Side-chain changes in an antibody Fv against a Bradyrhizobium alpha/beta hydrolase

The target was an alpha/beta hydrolase from Bradyrhizobium, or possibly one domain of it: MPDCVIVRAHGTQLDLLREEASRIARAAKIDWSIERADEGAHFCFENAEAKKAFVTICKHFDMPHRDA

The starting antibody Fv, numbered sequentially along each chain, was: VH: EVQLVQSGAEVKKPGASVKVSCKASGYTLTDYIMHWVRQAPGQGLEWIGGIKLKADIIKYRQKFQGRVTMTADTSTSTVYMELSSLRSEDTAVYYCARVDPGPYGGPFLGGLGVWGQGTLVTVSS VL: DVQVTQSPSSLSASVGDRVTITCRSSQSLPVPIFSEALSWYLHKPGKAPQLLIYEASTRASGVPDRFSGSGSGTDFTLTISSLQPEDFATYYCMQVFKLPYTFGQGTKVEIK

Co-folded model of the target and the binder:
Amino acid sequence: MPDCVIVRAHGTQLDLLREEASRIARAAKIDWSIERADEGAHFCFENAEAKKAFVTICKHFDMPHRDA
Amino acid sequence: EVQLVQSGAEVKKPGASVKVSCKASGYTLTDYIMHWVRQAPGQGLEWIGGIKLKADIIKYRQKFQGRVTMTADTSTSTVYMELSSLRSEDTAVYYCARVDPGPYGGPFLGGLGVWGQGTLVTVSS
Amino acid sequence: DVQVTQSPSSLSASVGDRVTITCRSSQSLPVPIFSEALSWYLHKPGKAPQLLIYEASTRASGVPDRFSGSGSGTDFTLTISSLQPEDFATYYCMQVFKLPYTFGQGTKVEIK
């Protein structure tokens, strides 16, 4: 999936973000995935609008993130 | 029935602290975002801060940073707001309020759907 | 911070009137995929605020259909299609797009 965000979150904050990614994907009727790597969790979406929604969520909760 | 029941009115002197409780019933406290909002006499509504317990997220408006502490006791389904170094301008009605998720949005888009009854805090010499 | 400004600050109207209150935000409030991060509240002295509208245009449960919300981006409107005696109150918009959350300064609606 081409549109990814890297998040350095663990535990309950990571669980929150997984729930929000699932909510975005359901609303947009698209697929998403998560992969862990040394630099953080990679949240990937089928389209750019879903990625933008996820970035907005990260900003809303003041969670550090960056484009992959 | 979802309810938020707050502790009773308080009278404090300048420099003291106040701790207001907000007991939740009818839902699981950790599943929702809780905010605190106040209204001073003759003023509008002012957001103080919010807590998302499940994610360990606590945020305060900057003007209260260093004077406000929000905590929770999940065993009693109670959230607390403590405001220290009280000033006369802190005289207000303090509300707790729960964010309700909307049918289309994330948990923060549903607005503040459930409110406590309010707690009057009076700060006077 | 995101600032929201209401207009007017107060108004007087008769029962049955259409009332319009506007809210302008200092930045755009859409959440991609979802909707607008703006809500409206009714507040009466001695009572807790009551949620009227969320996501700019969705009525909260139990809110009469004379209340409607509209707008997008930076400009939002609350409309009361036929003012009732119980609608005497102060109305607030609130942005929930970005912390810290902010309320408009309020619009006091007085019944003639």

None of these binders was made or assayed, so all structures and outcomes are predictions.

The first design carried H:G106I in CDR-H3, and it ranked higher than the start. (H: and L: mark the binder's heavy and light chains; target residues have no prefix.) The glycine had only grazed E20 and R23, whereas isoleucine packed against R23. Arginine has a hydrocarbon stretch beneath its charged tip, which probably offered the new side chain a nonpolar surface. Elsewhere, L:P32 gained contact with T56 and L:F97 formed a backbone hydrogen bond to H60, while H:K54 lost its backbone hydrogen bond to T12. This design became the running best.

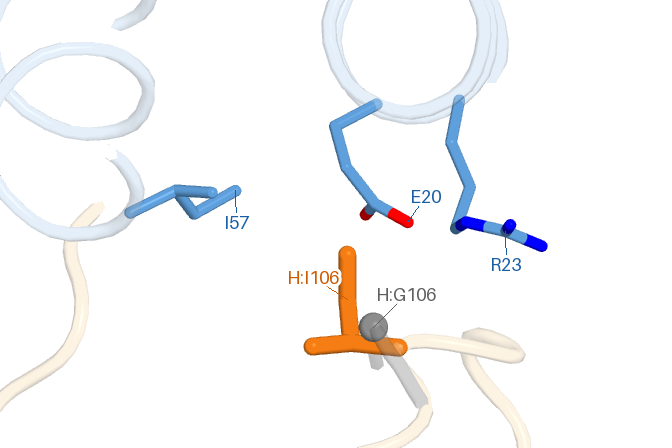
H:G106I is shown with E20, R23 and I57, with the old residue in gray, the new side chain in orange and the target's residues in blue. Dashes in these pictures mark polar contacts in a single prediction; the text follows the consensus of the predictions, so the two can differ.

With L:P32V, in CDR-L1, the next design ranked far lower than the running best. The proline had rested against K52, A53 and T56 on a target helix, and the valine variant could not be placed on the target with confidence. Valine is nonpolar and similar in size, so the missing ingredient may have been proline's ring, which restrains the backbone.

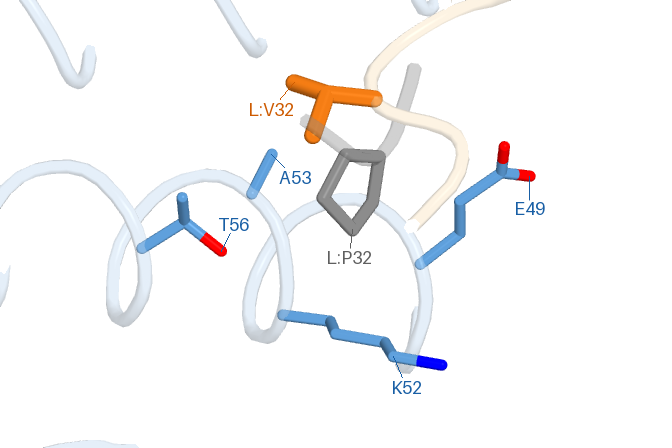
L:P32V is shown with target residues E49, K52, A53 and T56.

Glycine at the same position, L:P32G, also ranked far lower and gave no reliable model of the complex. It removed the carbons that had met the helix and allowed the backbone much more freedom. Both results were consistent with a loop that depended on proline's shape and stiffness.

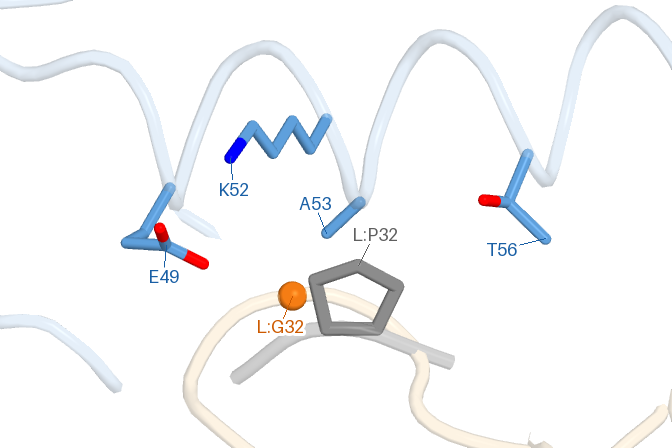
L:P32G is shown beside target residues E49, K52, A53 and T56.

The change L:V96T, in CDR-L3, left the ranking about where it was. Valine and threonine both made a backbone hydrogen bond to H60, although H:F108 lost its contact with F61 in the variant. A position that works through its main chain can plausibly accept a more polar side chain of similar shape. The change was not kept.

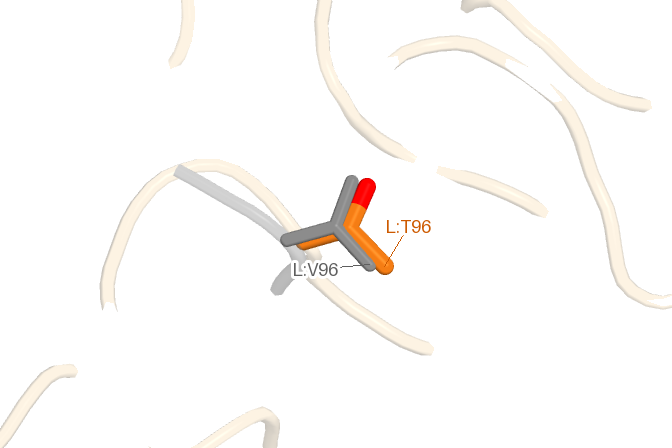
L:V96T is shown, with no target residue near enough to draw.

Back in CDR-L1, L:V31N ranked far lower. Valine had packed against T56, and with asparagine the binder's position became uncertain. An amide needs hydrogen-bond partners when it is shielded from water, so it was probably a poor substitute at a small nonpolar contact.

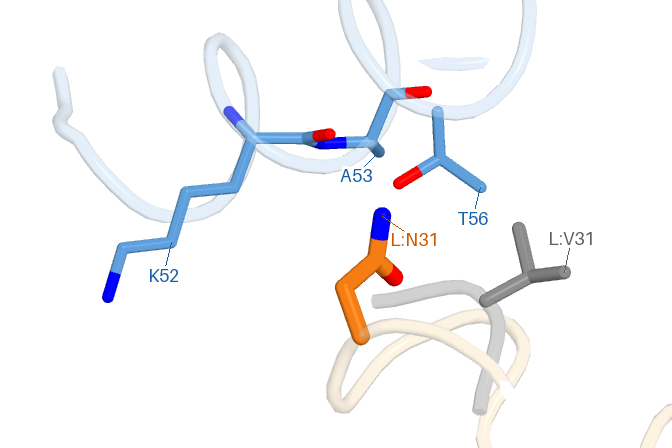
L:V31N is laid onto the earlier design's pose, with target residues K52, A53 and T56.

The design with H:F108M, in CDR-H3, ranked far lower than the running best. Phenylalanine had lain against I57, H60 and F61, while the methionine variant yielded no trustworthy arrangement. Methionine is hydrophobic too, but it is flexible and lacks a flat face, which suggested that this patch needed a particular shape as well as nonpolar character.

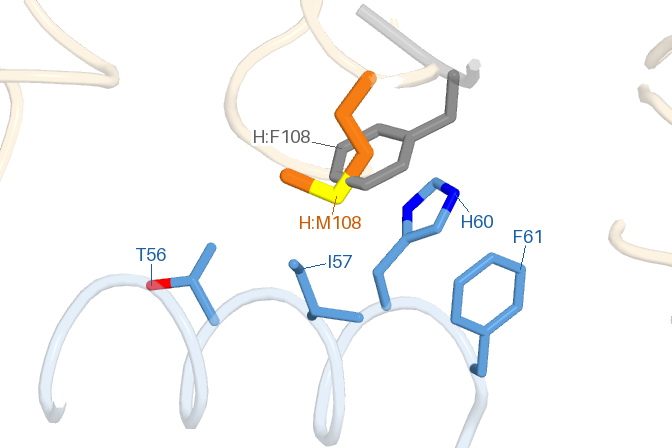
H:F108M is shown with target residues T56, I57, H60 and F61.

Two changes came together next, L:P32T in CDR-L1 and L:F97W in CDR-L3, and the pair ranked far lower. Beforehand, L:P32 had met K52, A53 and T56, and L:F97 had packed against T56 and made a backbone hydrogen bond to H60. Afterwards the complex could not be modelled confidently. Given the earlier replacements, losing the proline was a likely cause, but the effect of the bulkier tryptophan could not be separated from it.

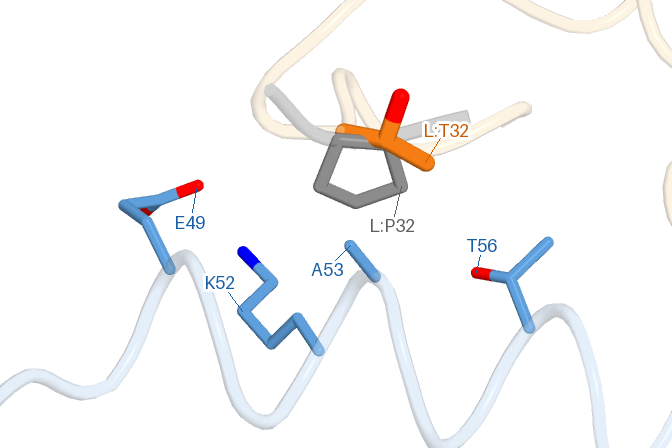
L:P32T is shown with target residues E49, K52, A53 and T56.

The single change L:F97I ranked far higher. Isoleucine kept the packing against T56, though the backbone hydrogen bond from this position to H60 disappeared. H:K52 gained contact with F61, and L:I33 lost contact with A27, A28 and A53. These shifts did not readily explain so large a gain, although a smaller, branched side chain may have let the loops settle more comfortably. The new running best carried H:G106I and L:F97I.

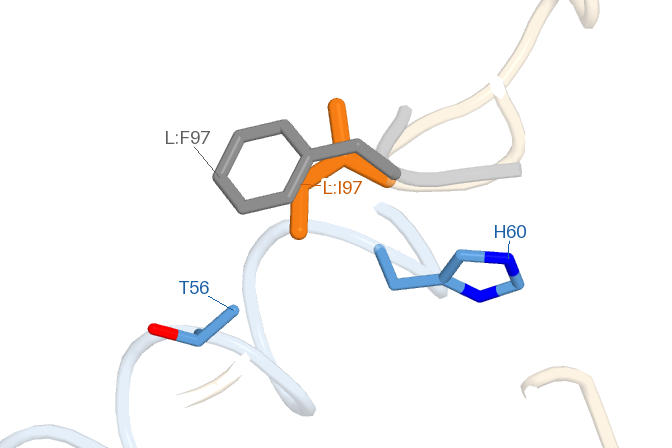
L:F97I is shown with target residues T56 and H60.

In CDR-H2, H:I57N sent the design far lower in the ranking. The isoleucine had packed against Q13 and F61, and without it no dependable placement emerged. As at L:31, an amide had replaced a branched hydrocarbon, and it was presumably a poor partner for the nonpolar ring of F61.

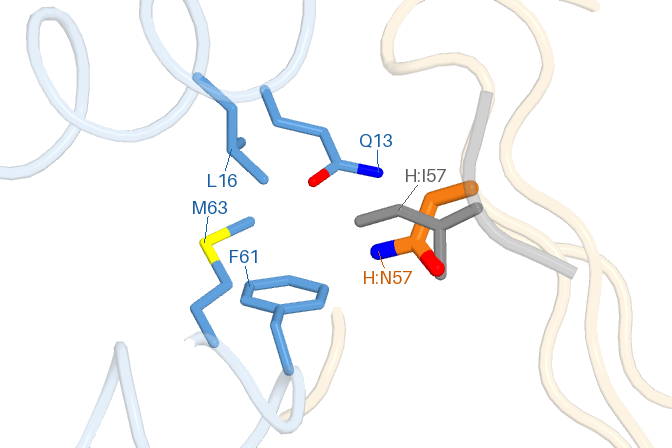
H:I57N is laid onto the earlier design's pose, with target residues Q13, L16, F61 and M63.

A return to CDR-H3 with H:F108H produced a design that ranked far lower. Phenylalanine's contacts with I57, H60 and F61 gave way to a complex too uncertain to interpret. Histidine keeps a flat aromatic ring but is smaller and much more polar, so a ring alone was apparently insufficient.

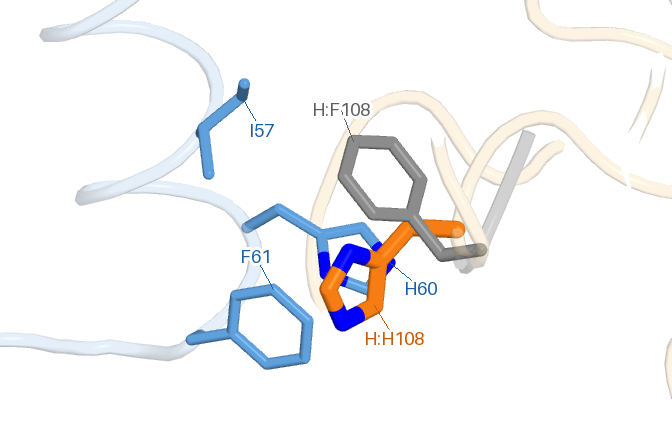
H:F108H is laid onto the earlier design's pose, with target residues I57, H60 and F61.

The CDR-L1 change L:P30G ranked about level with the running best and was not carried forward. Proline and glycine each only brushed T56. The same substitution had been very costly at L:32, which suggested that a proline's value depended on where it sat: L:P32 lay against the helix, whereas L:P30 was at the margin.

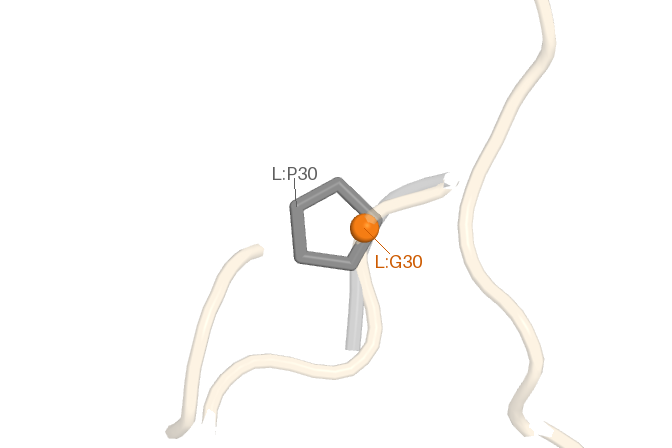
L:P30G is shown, with no target residue close enough to include.

With L:L99M, in CDR-L3, the design ranked higher. Leucine had scarcely reached H60, and methionine packed against it. The longer, unbranched side chain probably bridged a gap to the histidine ring. This change joined H:G106I and L:F97I in the running best.

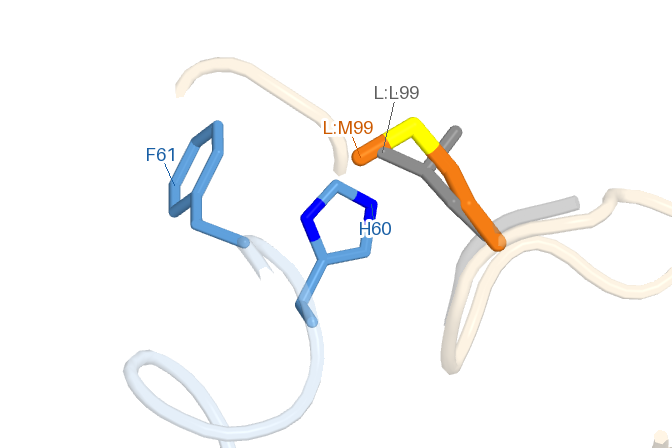
L:L99M is shown with target residues H60 and F61.

The next design combined H:K52Y in CDR-H2 with L:P30L in CDR-L1, and it ranked higher. Tyrosine packed against L16 and F61, as lysine had, and leucine made only the glancing contact with T56 that proline had made. Elsewhere, H:K54 picked up a salt bridge with E19, and L:I33 regained A28 and A53. An aromatic ring plausibly suited the nonpolar L16 and F61 better than a charged side chain did, but neither change was tried alone, so neither could take the credit. Both entered the running best.

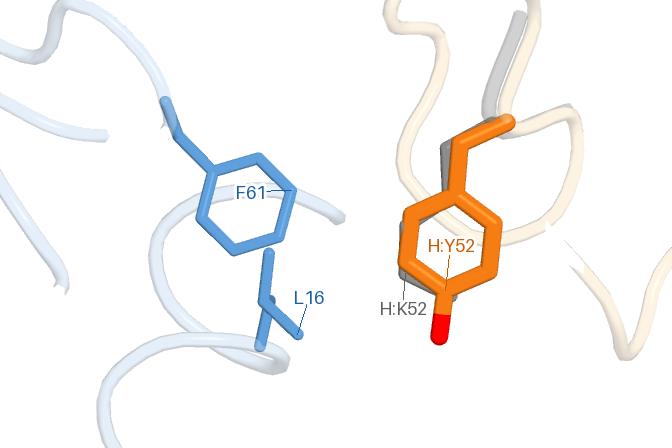
H:K52Y is shown with target residues L16 and F61.

Leucine in CDR-H3, through H:F108L, ranked lower than this running best. It still packed against I57 and H60 but no longer against F61. Contacts from H:I106 to R23 and from L:P32 to T56 were also lost, while H:Y104 gained one with A27. Leucine seemed to fill only part of phenylalanine's place. Together with methionine and histidine, it pointed to a need for a side chain that was at once large, flat and nonpolar.

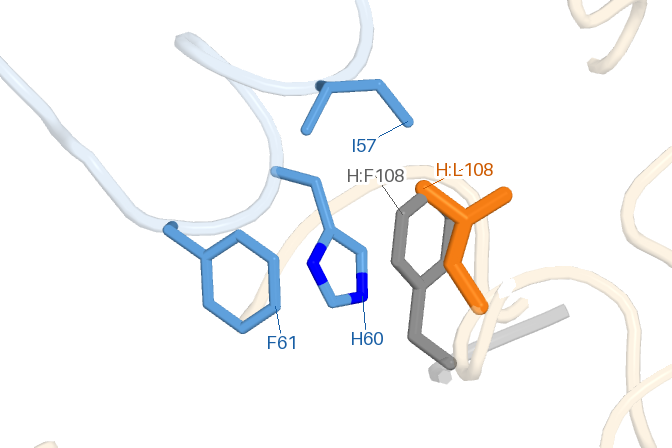
H:F108L is shown with target residues I57, H60 and F61.

In CDR-H2, H:K54S made little difference to the ranking and was not kept. Lysine's salt bridge with E19 vanished, serine only skimmed T12, and H:P107 lost contact with F61. The salt bridge apparently added little to predicted binding, perhaps because water competed well for both charges.

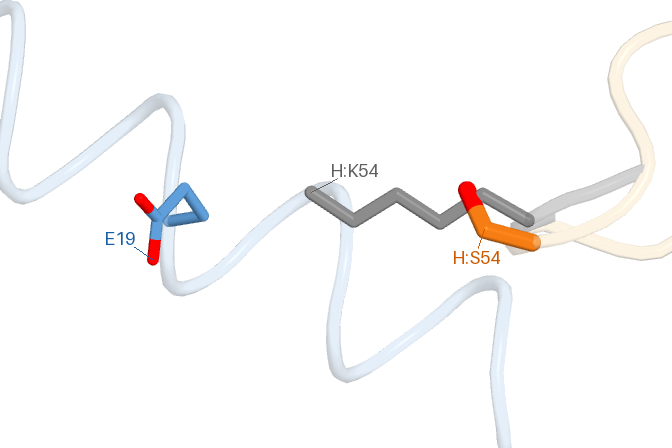
H:K54S is shown with target residue E19.

Reversing the charge with H:K54E likewise ranked about the same, and the running best stood. The salt bridge was replaced by a negative charge close to the negative E19. H:G105 gained a backbone hydrogen bond to R23, while H:P107 lost F61 and L:V96 lost its backbone hydrogen bond to H60. With positive, neutral and negative side chains ranking alike, charge at this position seemed to matter little.

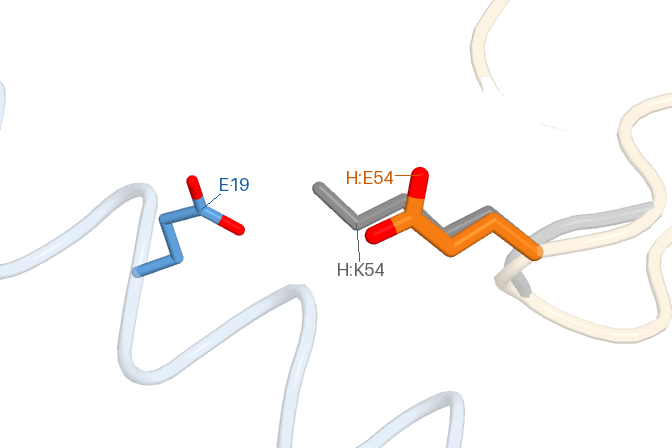
H:K54E is shown beside target residue E19.

The best design overall carried H:K52Y, H:G106I, L:P30L, L:F97I and L:L99M, and it ranked far higher than the start. Its sequence was: VH: EVQLVQSGAEVKKPGASVKVSCKASGYTLTDYIMHWVRQAPGQGLEWIGGIYLKADIIKYRQKFQGRVTMTADTSTSTVYMELSSLRSEDTAVYYCARVDPGPYGIPFLGGLGVWGQGTLVTVSS VL: DVQVTQSPSSLSASVGDRVTITCRSSQSLLVPIFSEALSWYLHKPGKAPQLLIYEASTRASGVPDRFSGSGSGTDFTLTISSLQPEDFATYYCMQVIKMPYTFGQGTKVEIK

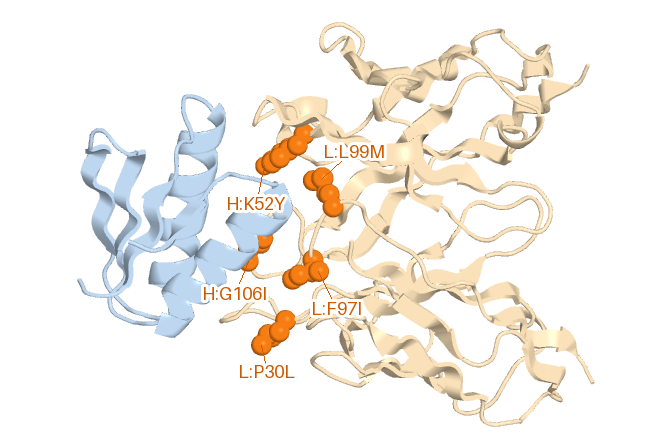
The whole final complex is shown with the target in pale blue, the binder in pale orange and the side chains that differ from the start as orange spheres.

The predictions favored a binder that covered this target's helices with well-fitted, largely nonpolar side chains. In the confidently modelled final complex, H:F108 lay against I57, H60 and F61, and phenylalanine outranked every alternative tried there. Isoleucine at H:57 also covered F61, as did tyrosine at H:52, though the support for tyrosine came only from a paired change. In the light chain, the predictions favored a small hydrophobe at L:31 against T56 and proline at L:32 against K52, A53 and T56. They also preferred isoleucine over phenylalanine at L:97 beside T56, methionine at L:99 to reach toward H60, and isoleucine over glycine at H:106 along R23.

The changes to avoid, by these predictions, were a polar amide at L:31 or H:57, loss of the proline at L:32, and a smaller, more flexible or more polar side chain at H:108. There was more freedom at the marginal L:30, at L:96, which bonded through its backbone, and at H:54. Predicted binding depended much more on the fit around T56, H60 and F61 than on pairing a charge with E19.